# Fitting a minibinder to a greasy patch among charges

An exposed hydrophobic patch surrounded by charged side chains poses an awkward problem. A binder has to cover the greasy surface, yet any polar group it cuts off from water needs a new partner. Our target, an Smr domain-containing protein from the fungal order Boletales, offers such a site: methionine, leucine and phenylalanine lie among histidines, lysines and acidic residues, spread over helices and a neighboring loop.

The target sequence is: MAQCYQQSKEAYERHDRARAKALSDEGKRHALKMETLHADASATIFKENNRERDACEVDLHGLFVKEAIVYSEKAVTGARQRGYSEIRLIVGQGNHSESISRLKPALQEDVQMRGHHIEVDPKNPGVLVVQLGDS

The starting design is a 77-residue minibinder: MSEEEIEEIAKRLGFKNLEEFLEKAERLSEETGVDLSEVIAVYASLLEYGISPEYEKFNKEVIRERAIIMLRFLASQ

Here is the predicted structure of the unmutated complex.
């Protein structure tokens, strides 16, 4: 009886190792798929939030920090090329203090490092105003 | 991924326990037609991609909204 339990335990442990490897391999395949899904999701969020906006205003809410930086850089460049004196970056709407606290400091730092003046709109804490006129 | 790892993920995402998380994930799986393992993988990826301690604080509603968008992409396959 004791030997039967020992042999069953050893077979169970071998099965666990094989299952652990299969789950690990499945996890690696999911990670690659998830990167693609994240890129597609960010593009969809950006497109939907900006369908009918002028080039002088861009909505970045709902994006993760890394995504918002990339899209804001493209938007700032495009607004300068179109001759706008400023561009407004929307980082949150209404009671979206969470989005504002995530995106605001990262975007302010990135935009300043690129040589543009940026300030919070005094009437709307969810909007950052980037000045483009002197370059 | 072990049950212990999934339970830890669920707690970091703001669920009370594993059962609450799995109930929500199963409901999304049924509503979207996405396999349960992929629903769980979507949620797990959100901890690594968008909630890193370096850049963001956890917010349950933001994570849920992002997960739904990603699941809709999977379902449109």
């Amino acid at each position: 009886m004791a030997q039967c339990y020992q042999q069953s335990k050893e077979a169970y442990e071998r099965h666990d190792r094989a299952r652990a490897k299969a789950l690990s391999d499945e996890g690696k395949r999911h990670a690659l798929k998830m990167e693609t899904l994240h890129a597609d999701a960010s593009a969809t969020i950006f497109k939907e939030n900006n369908r009918e906006r002028d080039a002088c205003e861009v909505d970045l809410h709902g994006l993760f920090v890394k995504e918002a930086i990339v899209y804001s850089e493209k938007a700032v460049t495009g607004a300068r090329q179109r001759g706008y004196s400023e561009i407004r970056l929307i980082v949150g709407q209404g009671n979206h203090s969470e989005s504002i606290s995530r995106l605001k400091p990262a975007l302010q730092e990135d935009v300043q490092m690129r040589g543009h003046h940026i300030e919070v709109d005094p009437k709307n804490p969810g909007v950052l105003v980037v000045q483009l006129g002197d370059s | 991924m072990s049950e212990e790892e999934i339970e830890e993920i669920a707690k970091r995402l703001g669920f009370k326990n594993l059962e609450e998380f799995l109930e929500k994930a199963e409901r999304l799986s049924e509503e979207t037609g996405v396999d349960l393992s992929e629903v769980i993988a979507v949620y797990a990826s959100l901890l690594e991609y968008g909630i890193s301690p370096e850049y963001e604080k956890f917010n349950k509603e933001v994570i849920r909204e992002r997960a739904i968008i990603m699941l809709r992409f999977l379902a449109s396959q």

All structures and binding outcomes here come from a structure prediction model, and none has been measured. A script chooses the swaps, making each mutant from the best design so far.

## Helix 4 and the middle of the site

The first mutant changes arginine 66 to tyrosine in the binder's helix 4. The arginine lies against the target's Ala41, Ile45 and Phe64 and forms a salt bridge with its Glu67. In the prediction, this mutant behaves as a severely compromised binder. It has no reliable placement on the target, so there are no new contacts to read. Tyrosine offers plenty of surface, but a rigid, neutral ring probably cannot stand in for a flexible chain with a positive tip.

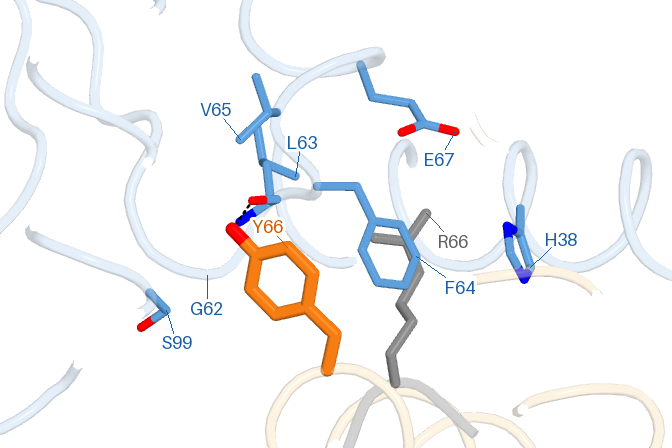
Arginine 66 to tyrosine, with the old side chain in gray, the new one in orange, and target residues including His38, Phe64 and Glu67 in blue. These views use one predicted model apiece and draw its polar contacts as dashes; a bond that most other predictions lack is treated as absent in the text.

Next, serine 45 to aspartate is paired with arginine 66 to lysine. The binder's Ser45, in helix 3, touches the target's Met34 and hydrogen bonds to its His38, while Arg66 holds the salt bridge just described. Together, the swaps are predicted to strongly disfavor binding. Again the model cannot settle on a complex. Aspartate may put a charge where it is hard to accommodate, and lysine has fewer ways to donate hydrogen bonds than arginine, but this mutant cannot separate those costs.

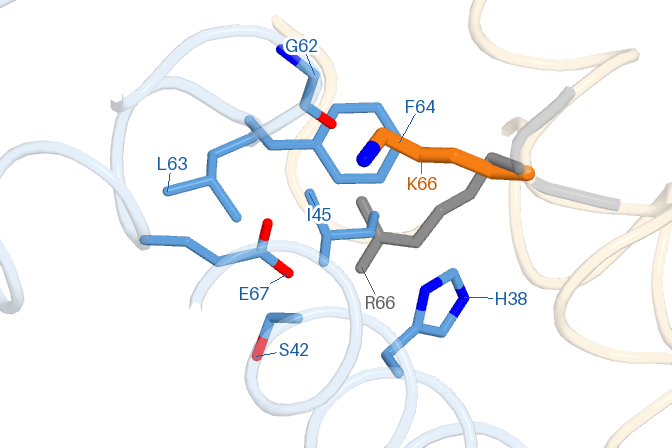
Arginine 66 to lysine, overlaid on the earlier design's pose near the target's His38, Phe64 and Glu67.

Changing arginine 66 to aspartate puts a short acid in place of the binder's partner for the target's Glu67. Computationally, this mutant binds far less favorably than the starting design. Its position on the target is uncertain. Aspartate is probably too short to cover the same surface, and its charge may repel the glutamate.

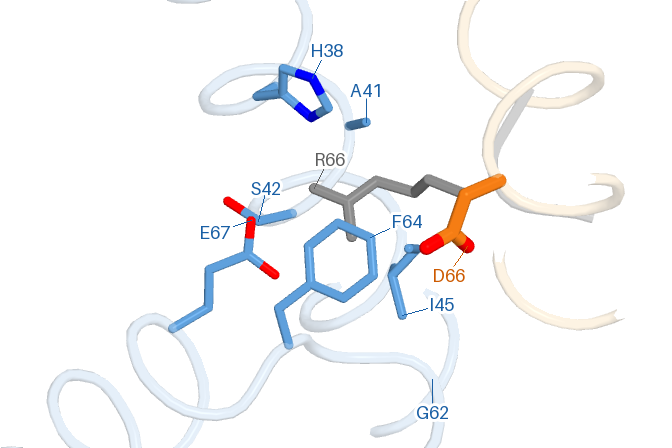
Arginine 66 to aspartate, overlaid on the earlier design's pose near the target's Ala41, Ile45, Phe64 and Glu67.

Farther along helix 4 comes phenylalanine 73 to leucine. The binder's ring rests against the target's Asp40 and Thr44. The mutant behaves as an improved binder in the model and becomes the best design so far. Leu73 still meets the target's Asp40, but trades its Thr44 for its Leu37 and Ala41. The smaller, branched side chain seems to find more suitable, nonpolar company. Contacts also shift elsewhere, including a lost one between binder Asn59 and target Glu98, so the benefit may not be entirely local.

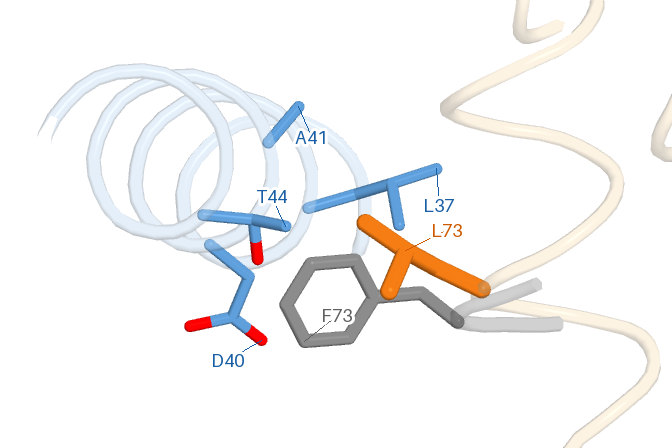
Phenylalanine 73 to leucine beside the target's Leu37, Asp40, Ala41 and Thr44.

## The hydrophobic face and the connecting loop

The next mutant combines valine 42 to isoleucine, leucine 46 to phenylalanine, asparagine 59 to serine and leucine 71 to alanine. In the binder's helix 3, Val42 touches target Met34, and Leu46 touches target His38 and Phe64. The binder's loop residue Asn59 and helix 4 residue Leu71 have no consistent partner on the target. This set is predicted to favor binding, and all four swaps are carried forward.

Ile42 now reaches the target's Leu37 as well as its Met34, and Phe46 offers an aromatic ring to the leucine's former partners. Ser59 just brushes target Glu98, and Ala71 stays out of contact. Fuller packing along helix 3 is a plausible explanation, though no single swap can take the credit.

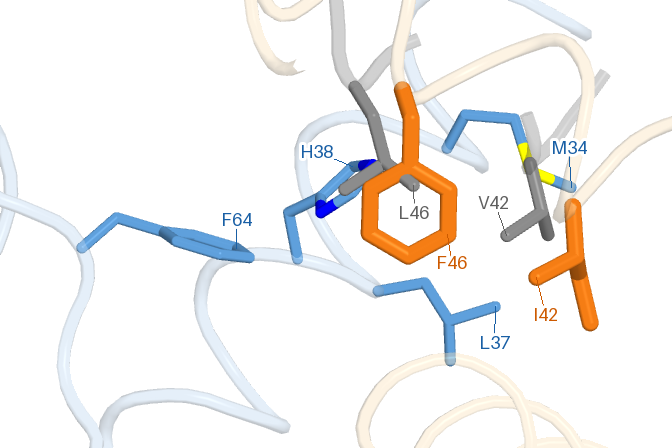
Leucine 46 to phenylalanine and valine 42 to isoleucine, with the target's Met34, Leu37, His38 and Phe64.

Serine 52 to asparagine, in the binder's loop, comes together with isoleucine 63 to leucine, in helix 4. Neither original residue keeps up a contact with the target. Computationally, the mutant binds more favorably than the best design so far, and both swaps are kept. The new residues make no lasting target contact either, so the contacts do not explain the gain.

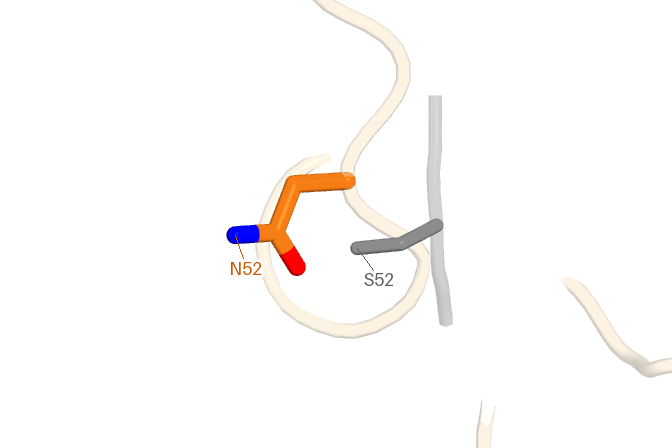
Serine 52 to asparagine, with no target residue near enough to draw.

Back in helix 4, methionine 70 to valine alters a side chain that spans the target's Leu37 and His38. The modelled mutant behaves as a weaker binder, so methionine stays. Val70 reaches only Leu37, and the binder's Ile42 loses its own contact with that target residue. A short side chain that branches near the backbone probably cannot fill the space methionine does.

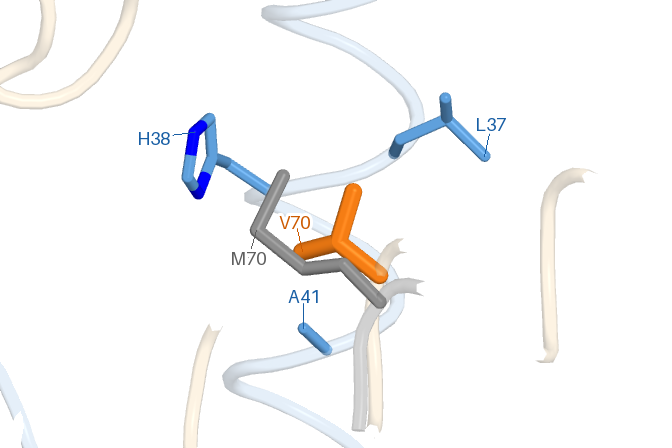
Methionine 70 to valine beside the target's Leu37, His38 and Ala41.

Isoleucine 51 to leucine moves a branch point in a binder loop residue that leans on the target's Phe64. The swap has a roughly neutral influence on predicted binding and is not kept. Leu51 touches the same ring, suggesting that either shape supplies the nonpolar surface needed here.

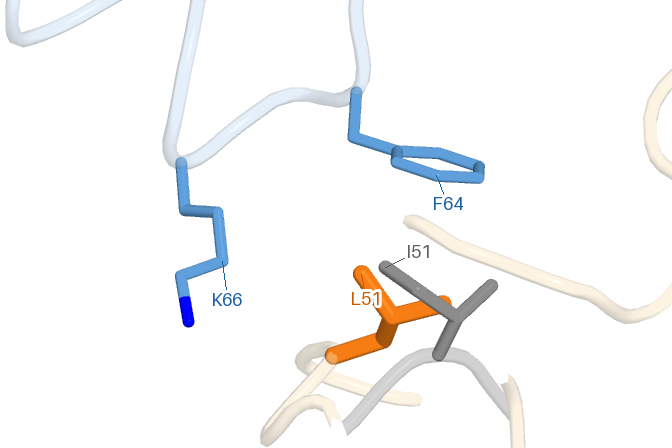
Isoleucine 51 to leucine near the target's Phe64 and Lys66.

## Both helices around the target's His38 and Phe64

Phenylalanine 46 to histidine is now combined with arginine 66 to tyrosine. The binder's Phe46 sits against the target's His38 and Phe64. In this design, Arg66 hydrogen bonds to the backbone of target His38, touches target Ala41 and Phe64, and pairs with target Glu67. The mutant is computed to bind far less favorably than the best design so far, and no dependable complex emerges. Tyrosine 66 was very costly on its own earlier and may be enough to explain this, which leaves the histidine's effect unknown.

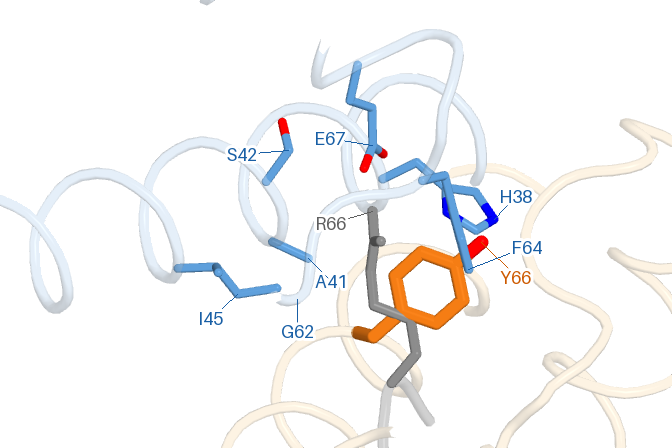
Arginine 66 to tyrosine, overlaid on the earlier design's pose near the target's His38, Ala41, Phe64 and Glu67.

Another pair is tyrosine 49 to arginine and methionine 70 to tyrosine. Tyr49, in the binder's helix 3, nestles among the target's His38, Phe64, Lys66 and Glu67, with a backbone hydrogen bond to Lys66 and another hydrogen bond to Glu67. Met70 covers target Leu37 and His38. This mutant behaves as a much poorer binder in the prediction.

Arg49 still touches target His38 and Phe64, but abandons Lys66 and Glu67 and forms a salt bridge with target Glu35. Tyr70 adds a contact with target Ala41 and a hydrogen bond to His38, while the binder's Ile42, Phe46 and Arg66 all lose interactions. The new polar contacts apparently fail to repay the disruption around them.

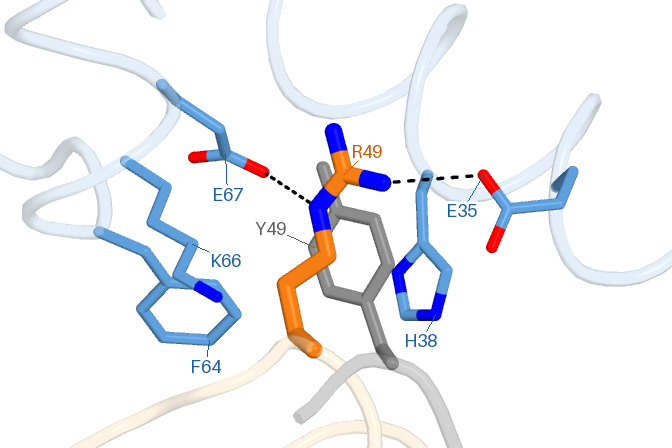
Tyrosine 49 to arginine among the target's Glu35, His38, Phe64, Lys66 and Glu67.

The following mutant carries glutamate 56 to alanine and serine 59 to asparagine in the loop, plus valine 62 to isoleucine and leucine 73 to methionine in helix 4. Glu56 has no regular target partner at this stage, Ser59 and Val62 graze target Glu98, and Leu73 meets target Asp40 and Ala41. The combination strongly disfavors predicted binding. Ala56 remains out of contact, Asn59 and Ile62 make only glancing contacts around target Ser99, and Met73 adds target Leu37. The binder's Phe58 loses target Arg102, but its Tyr55 picks that residue up. These changes do not account for so large a drop.

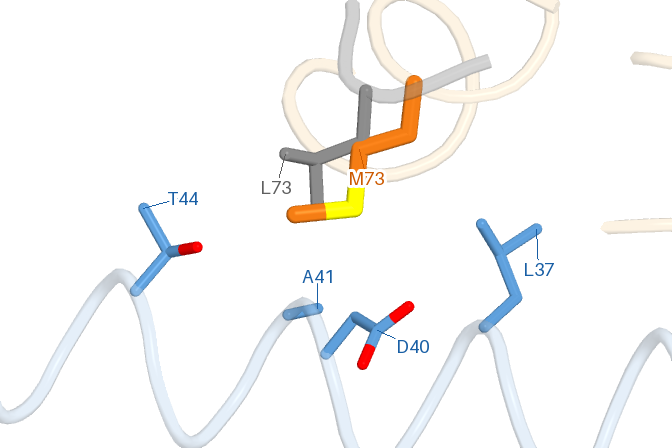
Leucine 73 to methionine beside the target's Leu37, Asp40, Ala41 and Thr44.

Next come glutamate 38 to phenylalanine, tyrosine 49 to isoleucine, methionine 70 to proline and leucine 73 to tyrosine. The binder's Glu38, in helix 3, forms a salt bridge with target Lys33. Tyr49 hydrogen bonds to target Lys66 and Glu67, and Met70 and Leu73 line the target helix from Leu37 to Ala41. Computationally, this mutant binds much less favorably than the best design so far. The model cannot place it with any certainty. Proline may distort helix 4, and the side chains behind a salt bridge and a hydrogen bond are gone, so several causes are possible.

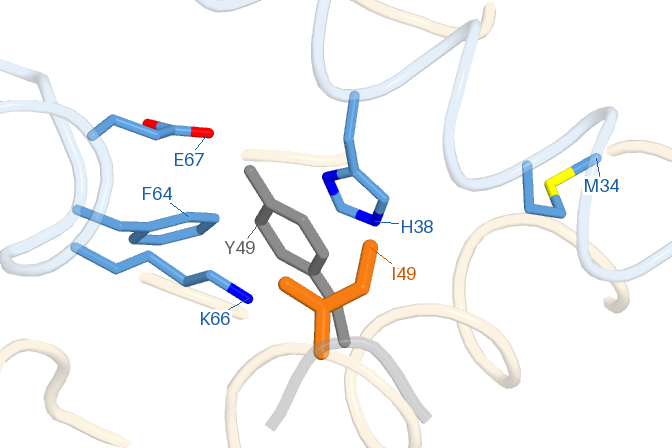
Tyrosine 49 to isoleucine, overlaid on the earlier design's pose near the target's His38, Phe64, Lys66 and Glu67.

A different set combines alanine 41 to glycine, isoleucine 42 to valine, tyrosine 49 to glutamine and methionine 70 to leucine. The binder's Ala41 skims target His30 and Met34, Ile42 and Met70 share target Leu37, and Tyr49 stretches from target His38 to Glu67. In the model, the mutant behaves as a badly compromised binder. Gly41 and Val42 make no sustained contact, Gln49 retains only target His38, and the salt bridge to target Lys33 disappears. Leu70 keeps methionine's partners and adds target Ala41. Trimming helix 3 looks like the main cost, though the swaps are not tested separately.

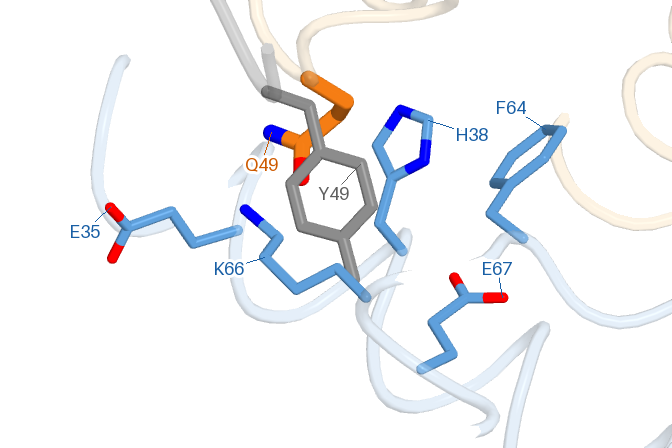
Tyrosine 49 to glutamine among the target's Glu35, His38, Phe64, Lys66 and Glu67.

## Along the target helix from His30 to Ile45

Alanine 41 to threonine enlarges the helix 3 residue that lightly touches the target's His30 and Met34. Its predicted influence on binding is about neutral, and alanine stays. Thr41 makes firmer contact with both target residues, but this spot is probably too peripheral for that to matter much.

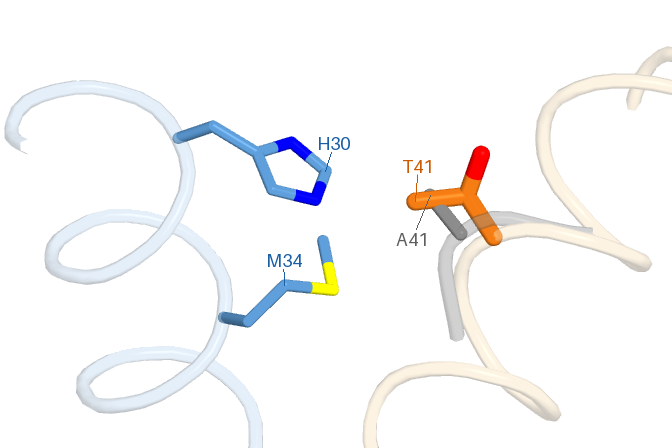
Alanine 41 to threonine in the binder, beside the target's His30 and Met34.

Alanine 41 to phenylalanine puts a large ring at the same lightly engaged binder position. Computationally, the mutant binds comparably to the best design so far and is not adopted. Phe41 lies against target His30 alone. Similar results for three such different side chains suggest an edge with spare room and little to gain.

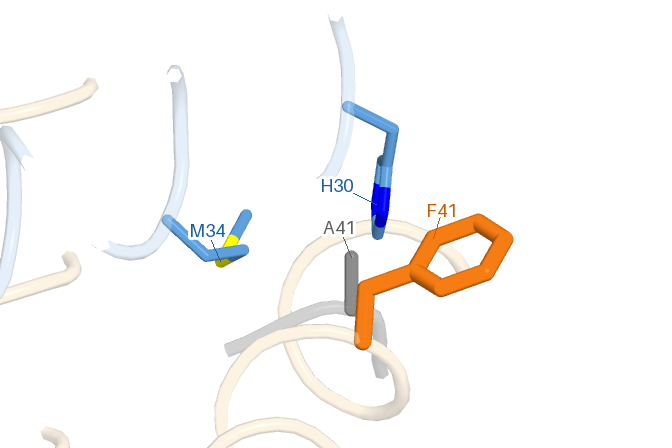
Alanine 41 to phenylalanine in the binder, beside the target's His30 and Met34.

Arginine 66 to lysine now appears by itself. The binder's arginine touches the target's Ala41 and Phe64, pairs with its Glu67 and hydrogen bonds to its His38 backbone. The swap is predicted to strongly disfavor binding. Lys66 keeps the salt bridge and the Phe64 contact, but loses the backbone hydrogen bond and target Ala41, and new contacts from the binder's Leu63 and Ile69 do not compensate. Charge alone seems insufficient. Arginine's broad, flat guanidinium group can engage separate partners at once in a way that lysine's amine probably cannot.

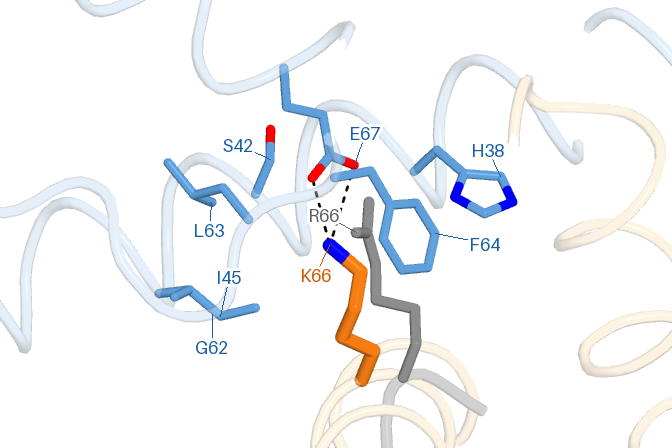
Arginine 66 to lysine near the target's His38, Ile45, Phe64 and Glu67.

## The whole interface

The best design overall is the one completed by serine 52 to asparagine and isoleucine 63 to leucine. It also carries phenylalanine 73 to leucine, valine 42 to isoleucine, leucine 46 to phenylalanine, asparagine 59 to serine and leucine 71 to alanine. It is predicted to bind far better than the starting design, with a confidently modelled interface.

Its sequence is: MSEEEIEEIAKRLGFKNLEEFLEKAERLSEETGVDLSEVIAIYASFLEYGINPEYEKFSKEVLRERAIIMARLLASQ

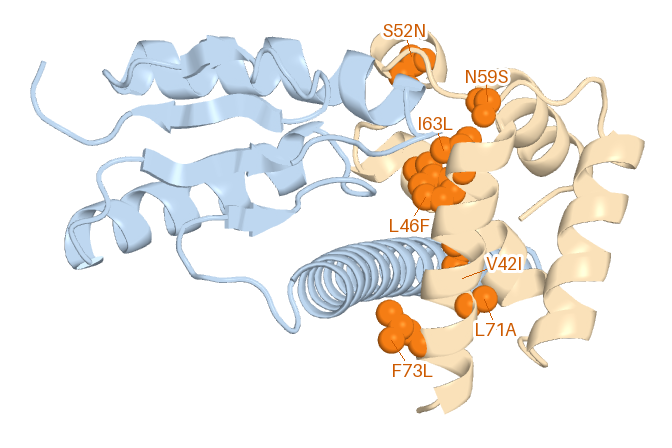
The whole final complex, with the target in pale blue, the binder in pale orange, and side chains that differ from the start as orange spheres.

The predictions favor a binder that surrounds the target's His38 and Phe64 with side chains that both pack and satisfy polar groups. The clearest case is arginine at binder position 66, which links the target's His38 backbone to its Glu67. Tyrosine at 49 appears to play a similar double role, although it is only ever replaced alongside other swaps. The binder's Ser45 and Glu38 supply polar partners for target His38 and Lys33.

Around these, the favored binder has well-fitted hydrophobic side chains: methionine rather than valine at 70, leucine rather than phenylalanine at 73, and, as part of a group of swaps, isoleucine at 42 and phenylalanine at 46. Position 51 accepts isoleucine or leucine, and position 41 tolerates a range of sizes. The predictions argue against replacing Arg66, even with lysine, against trimming several interface side chains on helix 3 together, and against gaining new contacts at the expense of those around the target's His38, Phe64 and Glu67.